Shaping a nanobody against a ketopantoate reductase N-terminal domain

The target is a ketopantoate reductase N-terminal domain-containing protein from Tersicoccus phoenicis, possibly just one domain of it. The site consists mainly of a helix and a neighbouring strand, with hydrophobic side chains flanked by charged ones.

Target sequence: MPEGMTFKKRKIAVLGAGVIGQVYAARLHEAGADVTLLARGKRLAELQAHGVRYRCEYPGLEERIVPVPVADIAEPFEVDVVLVAVRSQDLRVALEAVARMGKPIVVTLMHLGGQRAELERTVDP

Starting nanobody sequence: QVQLVETGGGLVQAGGSLRLSCAASGNTSNIIIMGWYRQAPGKQRELVAAINTSGSTTYADSVQGRFTISRDNAKNAVYLQMNSLTPEDTAVYFCNAIRRDPRNPSILGYYWGQGTQVTVSS

The predicted pose of the binder on its target:
Amino acid sequence: MPEGMTFKKRKIAVLGAGVIGQVYAARLHEAGADVTLLARGKRLAELQAHGVRYRCEYPGLEERIVPVPVADIAEPFEVDVVLVAVRSQDLRVALEAVARMGKPIVVTLMHLGGQRAELERTVDP
Amino acid sequence: QVQLVETGGGLVQAGGSLRLSCAASGNTSNIIIMGWYRQAPGKQRELVAAINTSGSTTYADSVQGRFTISRDNAKNAVYLQMNSLTPEDTAVYFCNAIRRDPRNPSILGYYWGQGTQVTVSS
């Protein structure tokens, strides 16, 4: 067995558990990605208890719960990629969280306006 | 590629002051945020202060009112004035810069200096 040759998925964190964050995390999870949704406070507790609720607009589809792994934003969490889905008032918390993630590729989701609007229609707040 | 070099660390008595400097070089265009973080032994790295291109600042609660971050755009430098120091401020202080990729603005580069030790004796 070749030493040092281990195939692993890219580890992804979604930082921020509002509508955009939950939709991205749920979609990535359903696609088989190694994704964890980072949340804090009441939202963390709610997601741990209930999972991500995901409703499709198309007729005949039902609301479902996607069992996305969820973790506390305050704990260190080393990842390869972080998707930043926080609002500007949460920037300080986000900056500190990313600083604890090693050296991830950092991608902001706030520049995806059209996709954001569509994603908001698919997640029940 | 952004290189960051910190200076100004050292040993200081409690109640004293220290000024940290950080110079950025390399591809410094599109830096949107610069800041200071610190890490004490056995603790996680924490944000101390950050400043954006418009001069807006944020501070950790533990340093609010004692520390001041400032930026010199002409020199591509950021500074941390630390007053009323206590032993709890002892840590390695790291300069950070966040640069937006001009070809893909959703991608941010996080750059770190090697750190400078600040030790506050009682």

All structures and binding effects here come from computation rather than measurement. Residues are numbered sequentially along each chain, not by an antibody scheme. Mutations are always in the binder, and each variant is compared with the parent, the best design so far.

In the binder's CDR3, Tyr110 rests against target Val98 and Val106 and hydrogen-bonds to the backbone of target Leu95. What does Tyr110→Ile do?

The variant is a far poorer predicted binder, and the parent stays. It cannot be placed reliably on the target, so its contacts are unknown. A short, branched side chain probably cannot span helix and strand as an aromatic ring does.

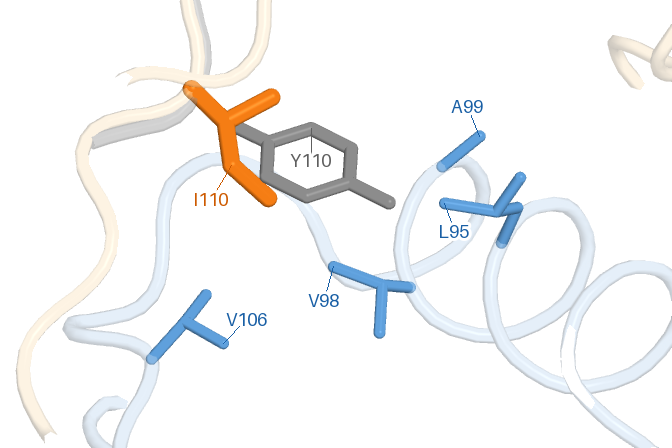
Tyr110→Ile laid onto the parent's pose near target Leu95, Val98, Ala99 and Val106, with the old side chain gray, the new one orange and target residues blue. Dashes in these pictures mark polar contacts in a single prediction; the text counts only contacts that most of the models share.

Binder Ser106 hydrogen-bonds through its backbone to target Thr108, while Tyr110 meets target Leu95, Val98 and Val106. How does Ser106→Met + Tyr110→Trp fare?

This is a better predicted binder and becomes the parent. Met106 keeps the backbone pairing with target Thr108 and adds packing against target Val107. Trp110 gives up the tyrosine's hydrogen bond but covers target Leu95, Val98 and Val106. The added hydrophobic contact seems to outweigh lost hydrogen bonds, including those from binder Gln44 and Leu47 to target Arg100 and Glu96, though neither mutation can be credited alone here.

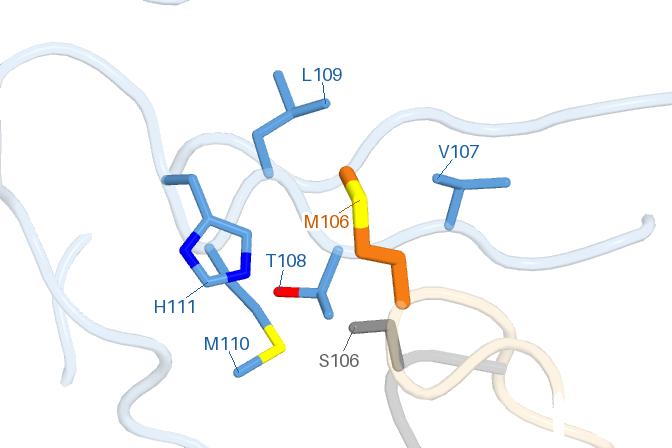
Ser106→Met beside target Val107, Thr108 and Leu109.

Binder Ile107 only grazes target Val106. What follows from Ile107→Phe?

Predicted binding is about the same, so the parent is kept. Phe107 lies against target Ile105 and Val107, and the contacts do not explain why this extra packing brings no gain.

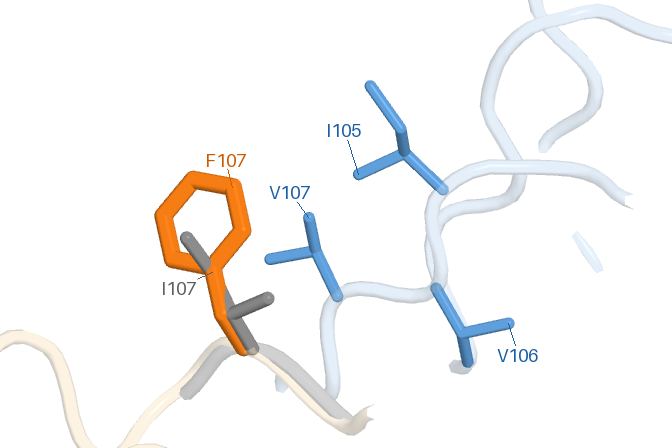
Ile107→Phe with target Ile105, Val106 and Val107.

Thr58 in CDR2 brushes target Arg92 and Leu95, and Met106 engages target Val107 and Thr108. What happens with Thr58→Phe + Met106→Gly?

The pair makes a much poorer predicted binder and is dropped. No dependable pose emerges. Glycine removes the methionine's packing and may loosen the loop, while phenylalanine may crowd the helix, but these effects cannot be separated.

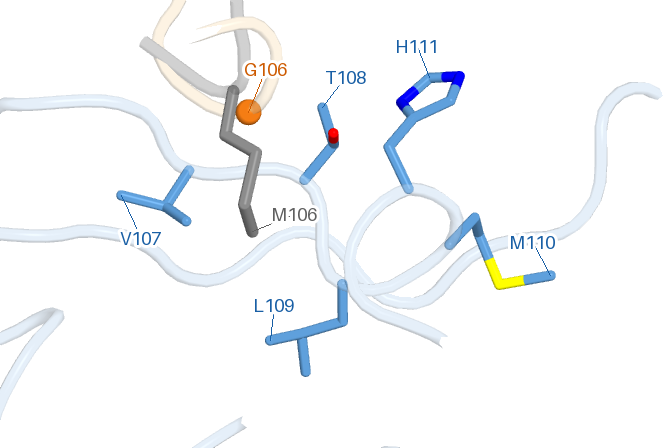
Met106→Gly near target Val107, Thr108 and Leu109.

The side chain of Met106 lies on target Val107, and that of Trp110 on target Leu95, Val98 and Val106. How does Met106→Gly + Trp110→Phe compare?

It is a poorer predicted binder and is set aside. Gly106 retains only the backbone bond to target Thr108, while Phe110 reaches the same three residues as tryptophan. Binder Gln44 and Leu47 regain their hydrogen bonds, which apparently cannot make up for the smaller hydrophobic surface.

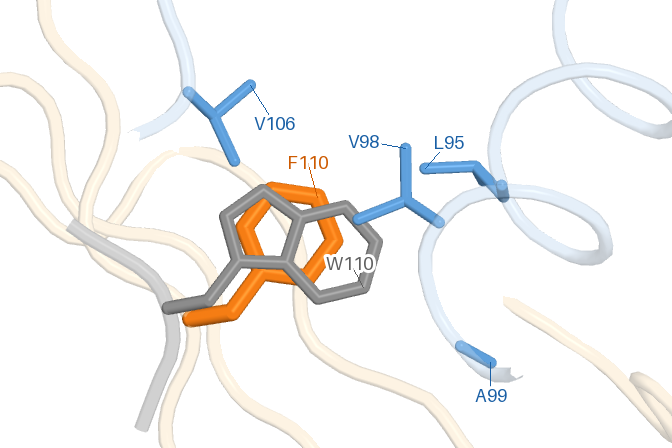
Trp110→Phe among target Leu95, Val98, Ala99 and Val106.

Binder Leu108 pairs backbone to backbone with target Val106 and leans on both that residue and target Thr108. What is the effect of Leu108→Lys?

The result is a better predicted binder, which takes over as parent. Lys108 preserves those contacts and adds a hydrogen bond to target Thr108. Lysine plausibly suits this spot because its long carbon chain still packs while its tip offers a polar partner. The pose also shifts: binder Gln44 and the Met106 backbone gain hydrogen bonds to target Arg100 and Thr108 respectively, and Trp110 reaches target Ala99.

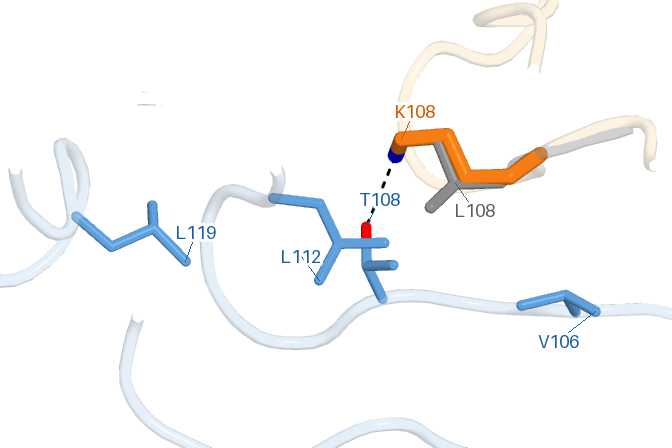
Leu108→Lys with target Val106, Thr108, Leu112 and Leu119.

Ile32 in CDR1 has no lasting contact with the target. Where does Ile32→Asp leave the design?

It becomes a poorer predicted binder, so isoleucine stays. Asp32 makes no steady contact either, but the pose moves and binder Lys108 loses its hydrogen bond to target Thr108. The effect appears indirect, perhaps through a charge disturbing how the binder's loops sit.

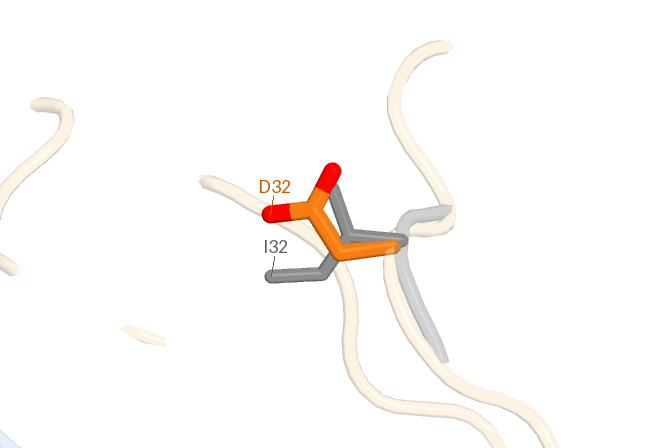
Ile32→Asp with the parent laid onto the new pose and no target residue close enough to draw.

Met106 now packs against target Val107 and makes backbone hydrogen bonds to target Thr108. What comes of Met106→Ser, a return to the starting residue?

A far poorer predicted binder results, and methionine is retained. Ser106 holds the backbone pairing but loses the other hydrogen bond and the contact with target Val107. Because this mutation stands alone, it suggests that methionine's hydrophobic side chain matters in its own right.

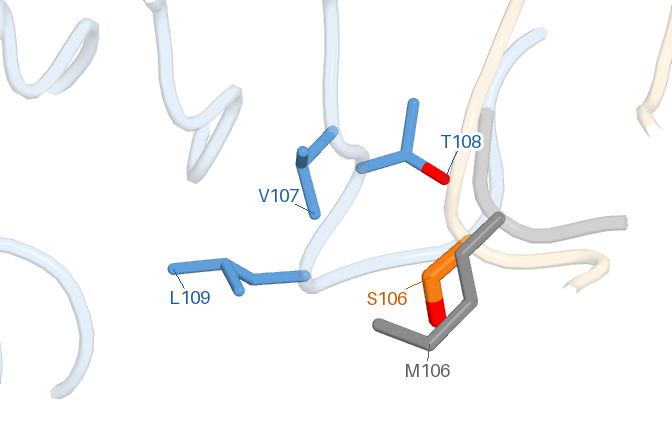
Met106→Ser beside target Val107, Thr108 and Leu109.

Pro105 in CDR3 makes only glancing contact with target Thr108. How does Pro105→Ser turn out?

This variant is a much poorer predicted binder and is not kept. It has no reliable pose. So slight a contact hardly explains the loss, but proline restricts the backbone, and the parent's loop may depend on that stiffness.

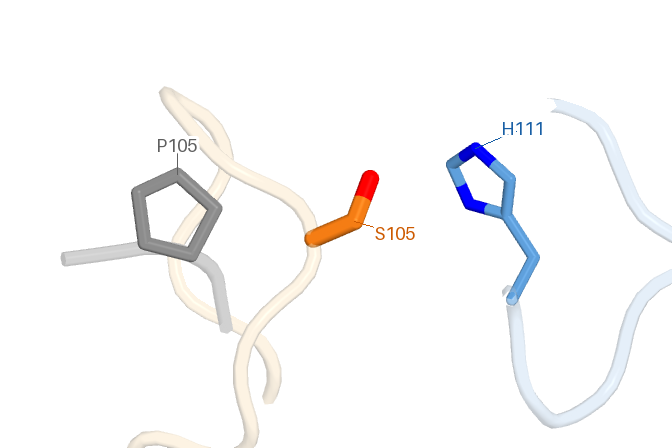
Pro105→Ser laid onto the parent's pose, with target His111.

With Pro105 skimming target Thr108 and Met106 holding target Val107 and Thr108, what does Pro105→Ser + Met106→Ser give?

It gives a far poorer predicted binder, leaving the parent in place. Its position on the target is uncertain. Each mutation is damaging alone in this parent, and nothing suggests that one offsets the other.

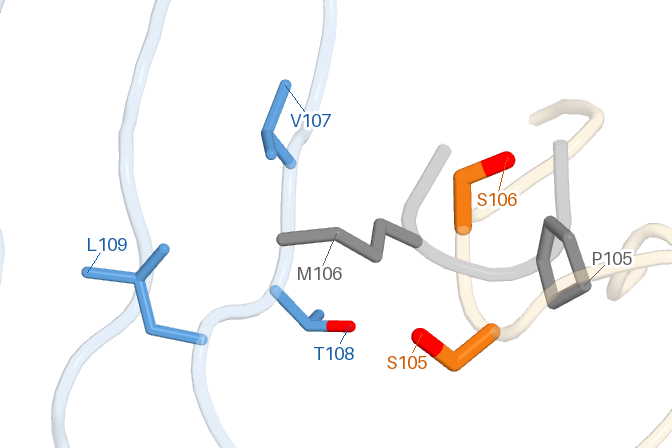
Pro105→Ser + Met106→Ser laid onto the parent's pose near target Val107, Thr108 and Leu109.

Neither Ile32 in CDR1 nor Asn52 in CDR2 touches the target consistently. What should be expected of Ile32→Ser + Asn52→Asp?

The variant is a far poorer predicted binder and is discarded. It lacks a trustworthy pose, and the parent's contacts offer no explanation. Both polar replacements of Ile32 accompany losses, hinting at a structural role, although Asp52 could be responsible here.

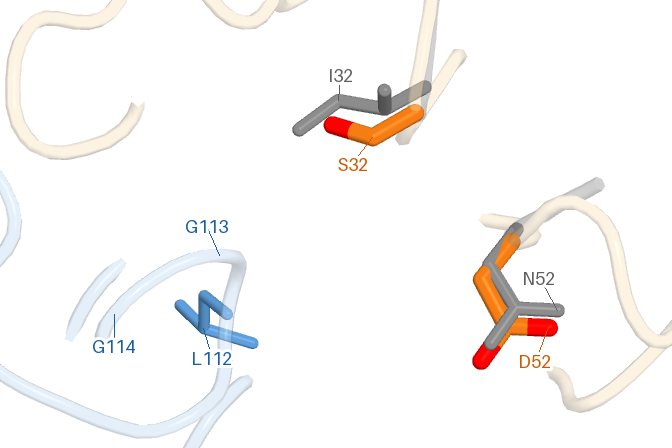
Ile32→Ser + Asn52→Asp with target Leu112, Gly113 and Gly114.

Binder Tyr59 lightly touches target Arg92, while Lys108 packs and hydrogen-bonds with target Val106 and Thr108. How does Tyr59→Glu + Lys108→Trp perform?

Together they yield a much poorer predicted binder, and neither is carried forward. No clear placement is found. Tryptophan may be too bulky beside the strand and lacks lysine's flexible polar tip, but losing the Tyr59 ring could also contribute.

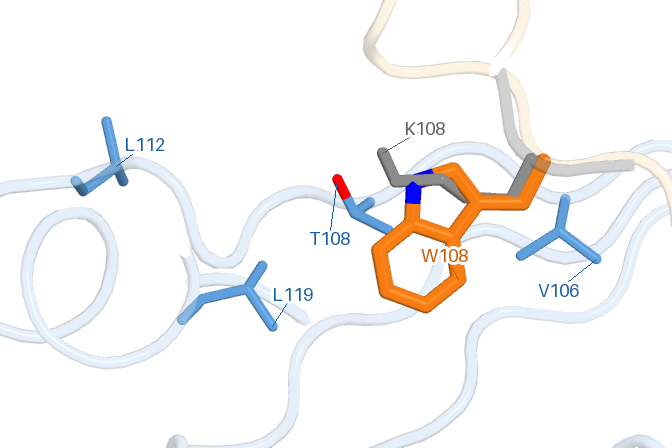
Lys108→Trp near target Val106, Thr108, Leu112 and Leu119.

Within CDR3, Pro105 just reaches target Thr108, and Gly109 has no regular target contact. What does Pro105→Ser + Gly109→Pro do?

The combination is a better predicted binder and is adopted as parent. Ser105 still only grazes target Thr108, and Pro109 makes no steady contact. Binder Gln44 loses its hydrogen bond to target Arg100, and binder Trp110 and Trp112 lose their packing against target Ala99, so these changes do not explain the gain. Since Pro105→Ser alone is harmful, Pro109 appears to make the difference, perhaps by stiffening the loop at a more useful point.

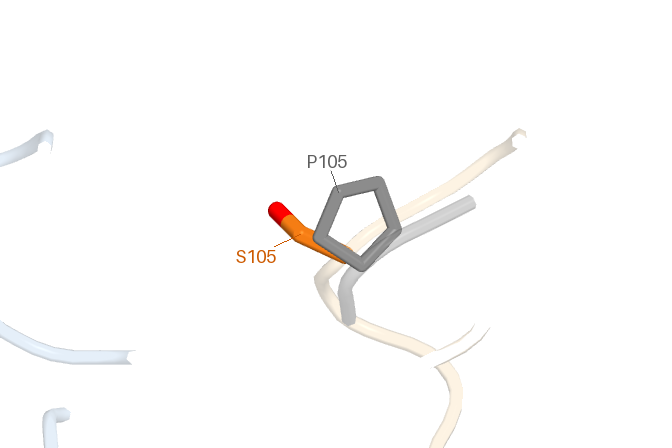
Pro105→Ser, with no target residue near enough to draw.

In this parent, Met106 nestles against target Val107 and Leu109 and bonds through its backbone to target Thr108. What happens with Met106→Gly alone?

It makes a far poorer predicted binder and is rejected. Only the backbone pairing with target Thr108 survives. As with serine, that pairing seems insufficient without a side chain covering the adjacent hydrophobic residues.

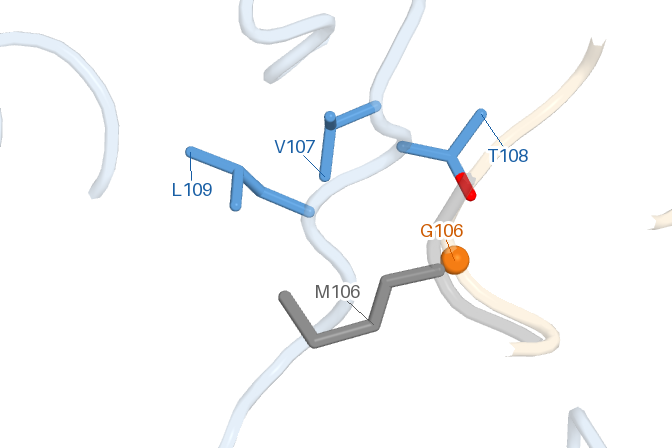
Met106→Gly with target Val107, Thr108 and Leu109.

The binder's Asn52 and Arg100 both lack persistent target contacts. How does Asn52→Thr + Arg100→Lys compare with the parent?

The two are about equal as predicted binders, and the parent remains. The pose shifts and Thr52 brushes target Leu91, while Lys100 finds no steady partner. These mild substitutions preserve polarity and charge, which may be why they are tolerated.

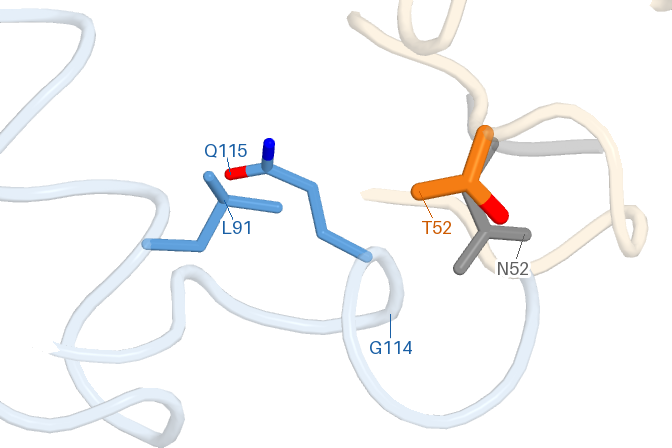
Asn52→Thr near target Leu91, Gly114 and Gln115.

Binder Ile98 has a marginal contact with target Leu95, and binder Arg100 has no stable one. What is the result of Ile98→Lys + Arg100→Val?

This is a much poorer predicted binder and goes no further. Its pose is unresolved. Lysine may bring a charge too close to the hydrophobic patch, or valine may alter CDR3's shape; the variant cannot distinguish these possibilities.

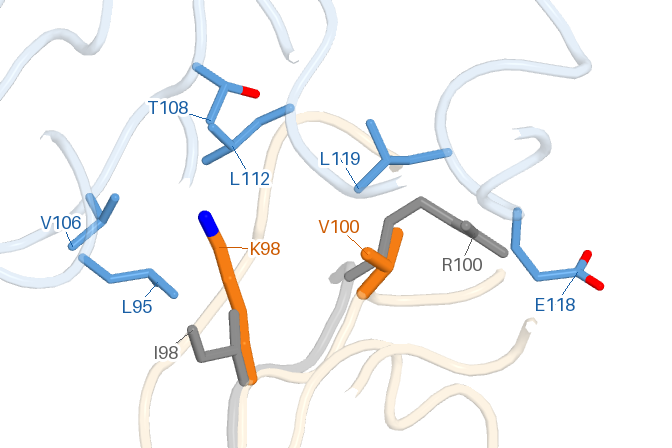
Ile98→Lys + Arg100→Val laid onto the parent's pose, with target residues including Leu95, Val106, Thr108 and Glu118.

Thr53 in CDR2 makes no sustained contact with the target. What does Thr53→Ser change?

The variant is a comparable predicted binder, so threonine is kept. Ser53 likewise has no steady contact, and the missing methyl group probably contributes little.

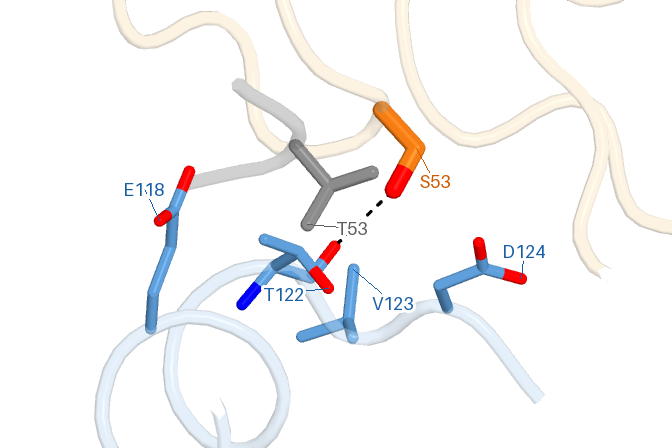
Thr53→Ser with target Glu118, Thr122, Val123 and Asp124.

The best design overall carries Pro105→Ser + Ser106→Met + Leu108→Lys + Gly109→Pro + Tyr110→Trp, all in CDR3. It is a far better predicted binder than the starting nanobody, and its interface is modelled with confidence.

Final sequence: QVQLVETGGGLVQAGGSLRLSCAASGNTSNIIIMGWYRQAPGKQRELVAAINTSGSTTYADSVQGRFTISRDNAKNAVYLQMNSLTPEDTAVYFCNAIRRDPRNSMIKPWYWGQGTQVTVSS

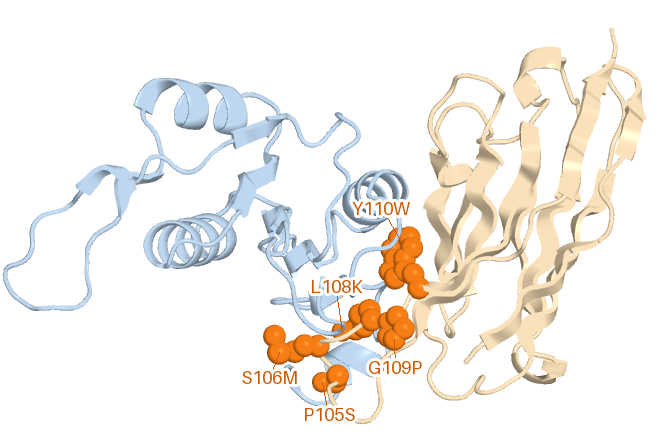
The final complex, with the target pale blue, the binder pale orange and side chains that differ from the start as orange spheres.

The predictions favor a CDR3 that pairs its backbone with the target strand at Val106 and Thr108 and supports that pairing with three side chains. Binder position 106 suits a long hydrophobic residue, methionine, over target Val107 and Leu109. Binder position 108 suits lysine, which both packs and hydrogen-bonds to target Thr108. Binder position 110 suits a large aromatic ring across target Leu95, Val98 and Val106. Proline at binder position 109, tested only alongside Ser105, is also favored.

Around this core, binder Ile33 meets target Leu91, Tyr37 meets target Ala99, Gln44 meets target Pro76 and Arg100, and Leu47 lies over target Arg92, Leu95 and Glu96. Target Arg92 also forms a salt bridge with binder Asp61 and a hydrogen bond with the backbone of binder Tyr59.

In the binder, the predictions disfavor glycine or serine at 106, isoleucine at 110, aspartate at 32, and serine at 105 without proline at 109. Bulky rings at 58 or 108 and charges at 59 or 98 also warrant caution, though those losses come only from paired mutations.